The target is YosT, an SPbeta prophage-derived putative transcriptional regulator from Bacillus subtilis.

Target sequence: MKITIEELPELRIAYFRNVGEYGGKQNKELMESFKKWAQLNGVFHNSVILGIPQDDPSITPKEECRYDVGVVLNEDFNVLQPAQVGKLPGGKYAVFLLDHTKEAVSEFWGNIFSEIEKNSLTMRGEPIIERYTSQMIDNHLCEVLVPIQ

Starting nanobody, numbered sequentially along the chain: QVQLVESGGGLVQAGGSLRLSCAASRYTLRDFNIAWFRRAPGKEREFVAAIKRRGDSTYYADSVKGRFTISRDHAKNTVSLQMNSLRPEDTAVYYCAILLFHIFFIGGDTYHYWGQGTRVTVSA

Predicted starting complex, target first:
Amino acid sequence: MKITIEELPELRIAYFRNVGEYGGKQNKELMESFKKWAQLNGVFHNSVILGIPQDDPSITPKEECRYDVGVVLNEDFNVLQPAQVGKLPGGKYAVFLLDHTKEAVSEFWGNIFSEIEKNSLTMRGEPIIERYTSQMIDNHLCEVLVPIQ
Amino acid sequence: QVQLVESGGGLVQAGGSLRLSCAASRYTLRDFNIAWFRRAPGKEREFVAAIKRRGDSTYYADSVKGRFTISRDHAKNTVSLQMNSLRPEDTAVYYCAILLFHIFFIGGDTYHYWGQGTRVTVSA
């Protein structure tokens, strides 16, 4: 599994939030709704899309879990409702490129600690993020961003 | 190499107390959601208690609420589980875990980085 180290600046994002049980149709509907909003507002093409689960479902009641779908904004873009404005913290990230399949995702989770240790990296406790462009979506790829020290 | 090390297990009579401790090398535990789980003989691992990163909000399984207290010691970089009013049904191997998770659009999962466990036996 190929790892790239990126140092990101603090990023301004526009996002939609779902509150409720993660996964399945709710997340798909959230993404489709967000893509439509982003297209209508001219922020979808050549854009970086982020998926951010904010709450750990093993300790957060499933009806309270927050999932954000967002796009990285250029400076000066004025965000229109219903999107909210937020920020992604800057810092180092270990970036893993995956096939966007259930098998590849499951294998990634089975190996993440081993991969981090093999590369002498130390994780930060901030959310792990899914990242993709429209080009990655078309090729059934995604990136997983693991915050590191 | 990162390792979680649990300590403080042992044999205790019902009604007694034990304090478990979880320590880590290389990871600052206050930056992570930390939980205790336990596995009784012949059973699956079950959630016991958790402490959220940075804000120190705590969560407990109903079976231990009011009897167990999870806490952090930032100076020692440890998370502790104070277990009071112990019952025979609390007998288990107790595991400390760093909680990680991610949810992909095609599906997702949670996973935990586990310690080796410490045995707690509560005799009648």

All structures and outcomes described here come from computational prediction rather than measurement.

## Mutant 1

R53H alters a CDR2 arginine that hydrogen-bonds to the backbone of target G125, and Y113F removes the hydroxyl from a CDR3 ring resting on target F113. Computed binding goes down, so the starting design remains the parent sequence. The mutant cannot be placed reliably on the target. The shorter histidine may fail to reach the backbone, but either change could be responsible.

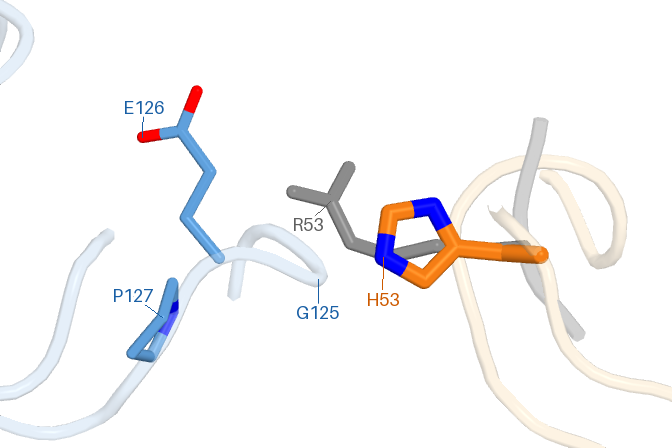
R53H near target G125, E126 and P127, with the old side chain in gray, the new one in orange and target residues in blue. Dashes in these pictures mark polar contacts in a single prediction; the text follows the consensus of the predictions, so the two can differ.

## Mutant 2

F101D replaces a CDR3 ring lying against target P53, D55, D56 and P57, while Y113V shrinks the residue on target F113. The modelled interaction gets much weaker, and no dependable binding geometry emerges. A carboxylate beside two target aspartates would plausibly be repelled, and both changes sacrifice aromatic surface.

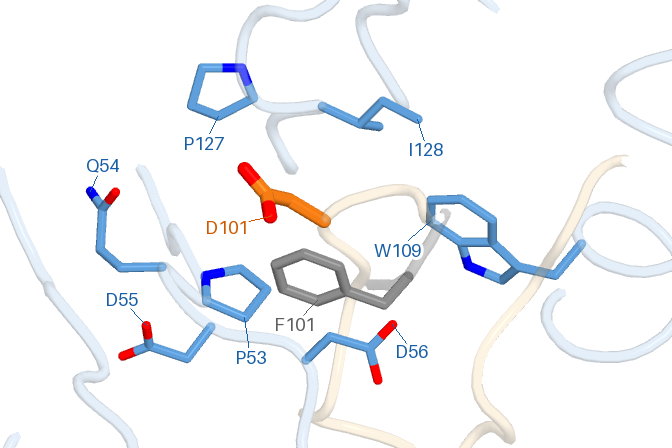
F101D beside target P53, Q54, D55 and D56.

## Mutant 3

H102R, I103H, F104Y and Y111I all fall in CDR3. In the parent sequence, H102 and F104 both touch target W109 and E130, I103 meets target Y22, P53 and Y67, and Y111 covers target W109 and F113. The mutant underperforms in silico. Its placement is too uncertain to assign contacts, though arginine and histidine may be too polar for these largely hydrophobic surroundings.

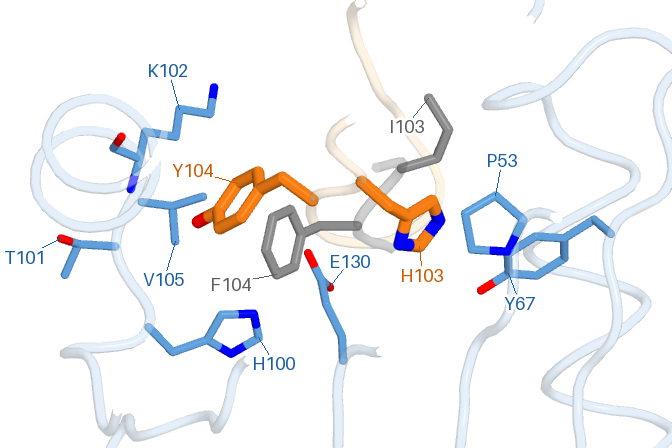
F104Y and I103H among target P53, Y67, V105 and E130.

## Mutant 4

K52R and R53L alter the residues that respectively form a salt bridge with target D55 and a hydrogen bond with target G125. H102M and F104Y replace two rings touching target W109. Computed binding is essentially unchanged, and the parent sequence stays.

R52 keeps the salt bridge but approaches the like charge of target R66, while L53 loses the hydrogen bond. M102 settles among target V105, F108, W109, I128 and V144, whereas Y104 touches only target K102 and V105. Better hydrophobic burial at position 102 may offset the losses.

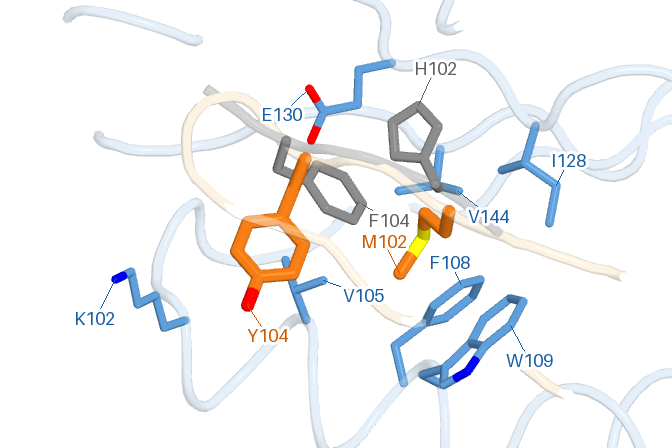
H102M and F104Y with target K102, V105, F108, W109 and V144.

## Mutant 5

F101W, H102I and I103L replace three consecutive residues that touch target P53, with H102 also bonding to the backbone of target I128. The mutant performs on a par with the parent sequence in silico and is not retained.

W101 preserves the packing and adds hydrogen bonds to the backbone of target P53 and D55. I102 reaches target F108 and V144, and L103 keeps the former partners, but the salt bridge from binder K52 disappears. This stretch appears to tolerate other hydrophobic side chains.

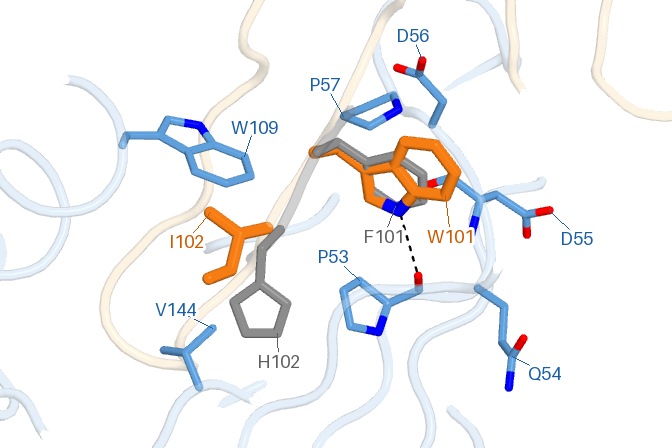
F101W and H102I near target P53, D55, W109 and V144.

## Mutant 6

H102F removes the imidazole bonded to target I128, I106P replaces a side chain lying on target H100, T101 and K102, and Y111L trims the residue over target W109 and F113. Computed binding goes up, and all three changes enter the parent sequence.

F102 sits among target V105, W109, I128, E130 and V144. L111 retains both aromatic partners, P106 only grazes target G23 and G24, and binder D109 now meets target W109. A nonpolar ring at position 102 may suit this pocket well enough to outweigh the lost hydrogen bond, although its contribution is not isolated.

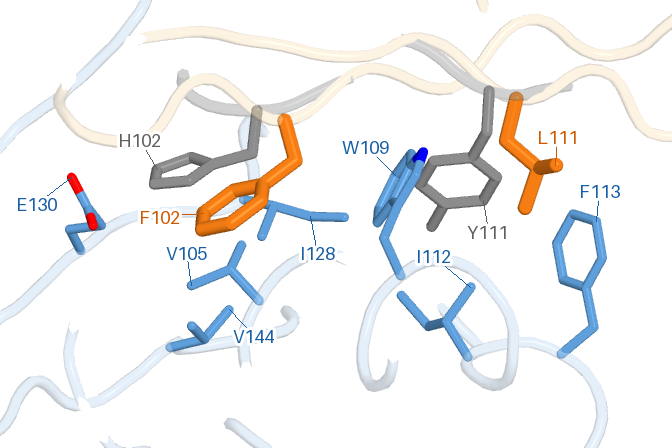
H102F and Y111L against target V105, W109, F113 and I128.

## Mutant 7

F32K replaces a CDR1 ring on target R124 and G125, T110K alters a residue loosely adjoining target D56 to S58, and L111I moves the branch point of the side chain on target W109 and F113. The mutant is far inferior by the score and has no well-defined docking position. Lysine beside target R124 could bring repulsion as well as lost packing, but the other changes may also contribute.

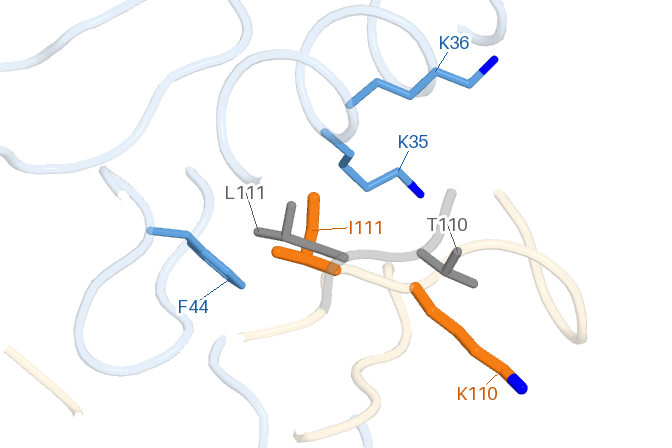
L111I and T110K with target K35, K36 and F44, the old binder superimposed on the new pose.

## Mutant 8

I103S and F105R make two hydrophobic residues polar. I103 contacts target Y22, P53 and Y67, and F105 contacts target N27, Y67 and H100. The modelled interaction gets stronger, and this mutant becomes the parent sequence.

S103 keeps all three neighbours and adds a hydrogen bond to target E130. R105 makes only glancing contact, while binder G107 forms a backbone-to-backbone hydrogen bond with target Y22. The pair probably helps by satisfying a carboxylate at the pocket's edge and letting the loop settle differently.

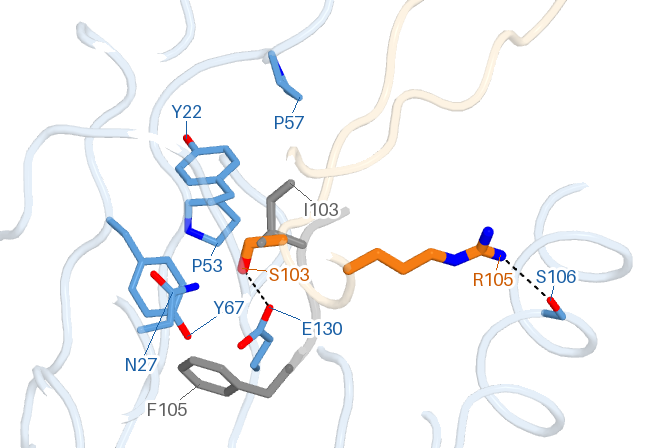
I103S and F105R near target Y22, P53, Y67 and E130.

## Mutant 9

N33F enlarges a residue on target I59, F102Y adds a hydroxyl to the ring against target V105 and W109, and T110N replaces a threonine now hydrogen-bonded to target D56 and S58. Computed binding drops sharply, leaving no trustworthy model of the complex. Crowding at position 33, a buried hydroxyl and disrupted hydrogen bonds are all possible causes.

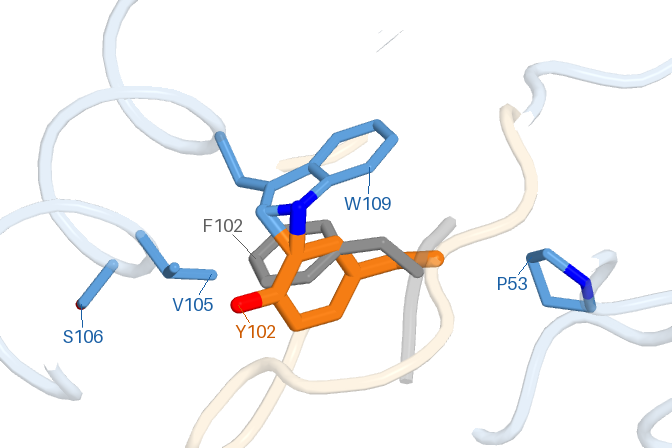
F102Y with target P53, V105, S106 and W109.

## Mutant 10

R26M, Y27D, F101N and H112K span CDR1 and CDR3. R26 hydrogen-bonds to target L121 and T122, Y27 rests on target T122 and M123, F101 covers target P53 to P57, and H112 brushes target F113. The mutant underperforms by a wide margin in silico.

M26 and D27 make no lasting contact, and K112 remains peripheral. N101 bonds to the backbone of target P53 and D55 but packs against only target D55 and D56. Since tryptophan forms similar bonds and is tolerated in mutant 5, broad ring coverage seems important, though the CDR1 losses could also explain the decline.

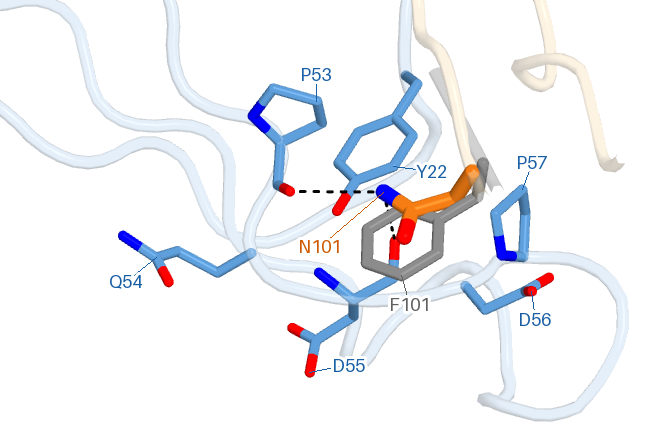
F101N beside target Y22 and the loop from P53 to P57.

## Mutant 11

R30S and I34V alter residues without stable target contacts. They accompany F102W, which enlarges the ring on target V105 and W109, and R105L, which replaces a lightly engaged arginine. The modelled interaction gets weaker.

The binder shifts, with W102 lying along target P53 to P57, binder F101 losing target P53, and L105 meeting target V105 and E130. Tryptophan may be too bulky for the pocket that accepts phenylalanine, methionine and isoleucine.

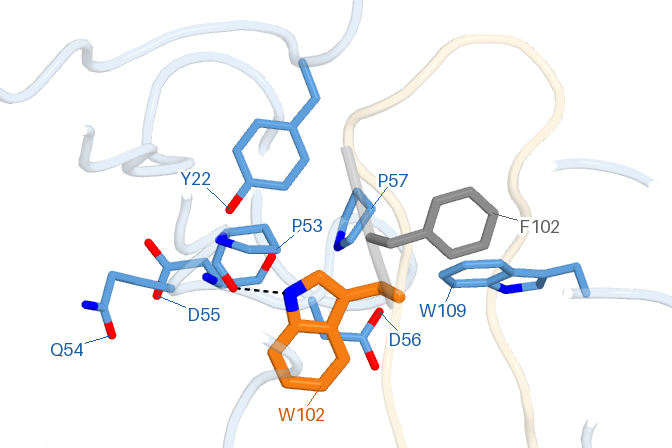
F102W with target Y22, P53 to P57 and W109.

## Mutant 12

D31E and H112P change residues that skim target G125 and F113, respectively. L100F enlarges the side chain on target F113 and M123, and F104L shrinks the one among target H100, V105, E130, C142 and V144. The mutant is superior by the score, and all four changes are carried forward.

F100 keeps both partners, L104 retains target V105 and E130, and E31 and P112 stay marginal. Binder F102 now reaches target F108. A smaller residue at position 104 may let F102 seat more deeply, and F100 may pack more broadly, but these effects cannot be separated.

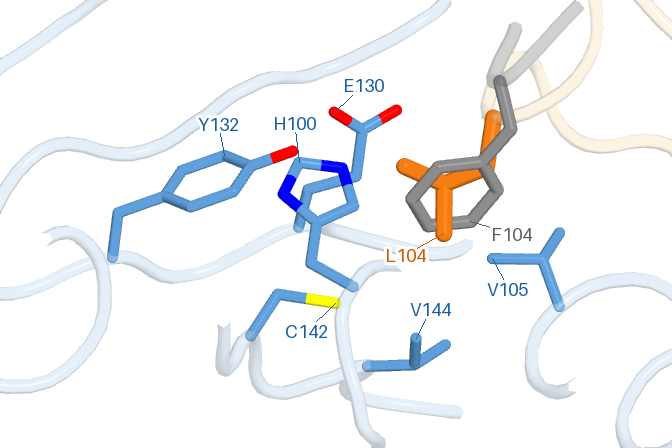
F104L among target H100, V105, E130, C142 and V144.

## Mutant 13

F32H alters the ring on target M123, R124 and G125, K52R the lysine paired with target D55, and D109E the aspartate hydrogen-bonded to target W109. Computed binding goes down.

E109 preserves its bond, but H32 loses target M123, and R52 trades the salt bridge for a hydrogen bond to target T60. Binder F102 also loses target V105. The combined losses are a likelier cause than the salt bridge alone, which mutant 5 gives up without a net penalty.

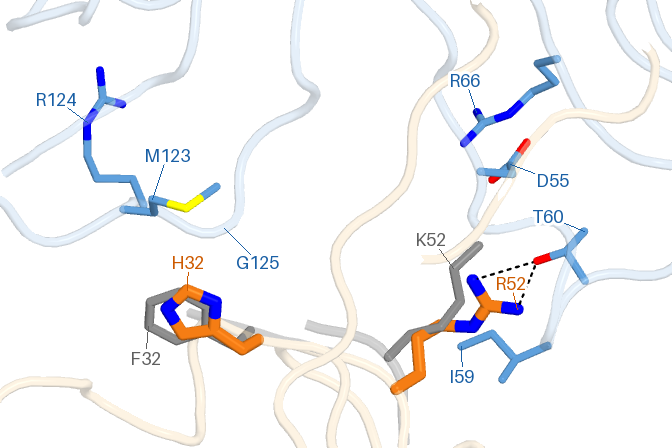
F32H and K52R near target D55, T60, M123, R124 and G125.

## Mutant 14

F32P removes the ring from target M123 to G125, and D109L removes the carboxylate bonded to target W109. The mutant is markedly inferior by the score, and its position on the target is unresolved. Proline may distort CDR1 while giving up packing, and a leucine side chain cannot accept a hydrogen bond.

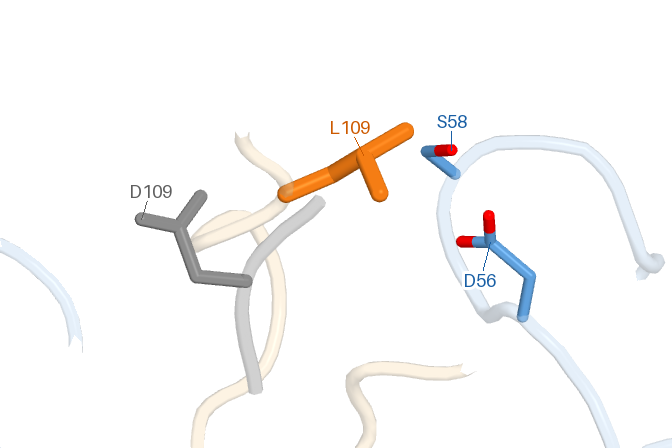
D109L with target D56 and S58, the old binder superimposed on the new pose.

## Mutant 15

F32H and D109E again alter the contacts with target M123 to G125 and W109, now alongside G55D and S57T at CDR2 positions with no persistent target contact. Computed binding stays about level, and the parent sequence is kept.

H32 again loses target M123, E109 touches target W109 without the hydrogen bond, and binder D55 and T57 remain unengaged. Binder R26 regains its bond to target T122. The comparison points to K52R as a liability in mutant 13, although it is tolerated in mutant 4 and the added changes here could be compensating.

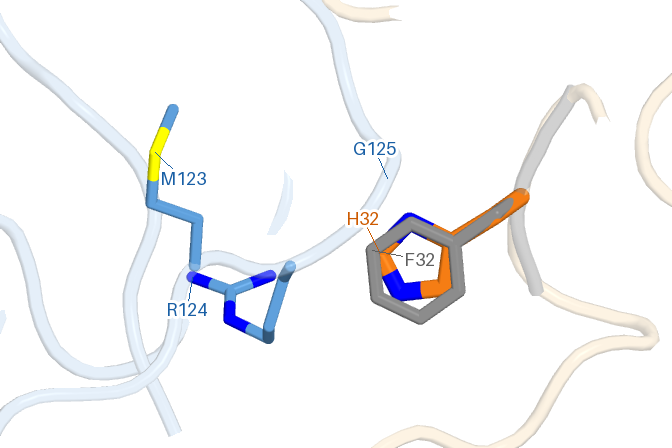
F32H against target M123, R124 and G125.

## What the predictions favor

The best design is mutant 12, which far outperforms the starting nanobody in silico and has a confidently predicted interface. It carries D31E, L100F, H102F, I103S, F104L, F105R, I106P, Y111L and H112P.

Final sequence: QVQLVESGGGLVQAGGSLRLSCAASRYTLREFNIAWFRRAPGKEREFVAAIKRRGDSTYYADSVKGRFTISRDHAKNTVSLQMNSLRPEDTAVYYCAILFFFSLRPGGDTLPYWGQGTRVTVSA

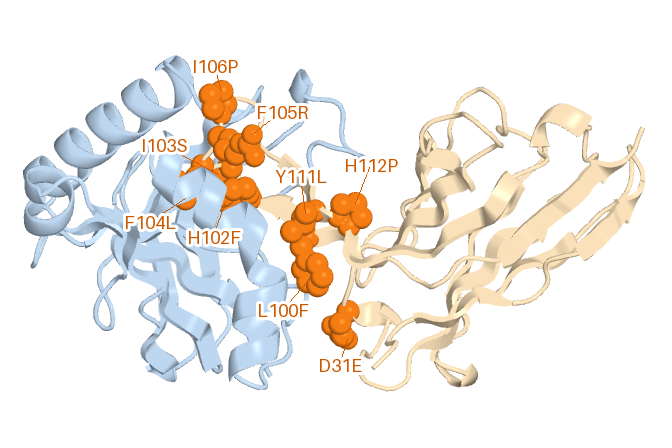
The final complex, with the target in pale blue, the binder in pale orange and side chains that differ from the start as orange spheres.

CDR3 carries most of the modelled interface. The predictions favor a broad aromatic ring at position 101 over target P53 to P57, and phenylalanine at 102 against target V105, F108, W109 and I128. They also favor a small hydrogen-bond donor at 103 for target E130, with hydrophobic residues at 100, 104 and 111. Around this core, binder F32 covers target M123 to G125, T110 bonds to target D56 and S58, K52 pairs with target D55, and R53 and R54 pair with target E126.

Because every mutant combines changes, these preferences remain inferences. Within that limit, the predictions disfavor small polar or acidic residues at 101, arginine, tyrosine or tryptophan at 102, and lysine or proline at 32. Polar side chains appear most useful where they add a hydrogen bond while preserving the surrounding packing.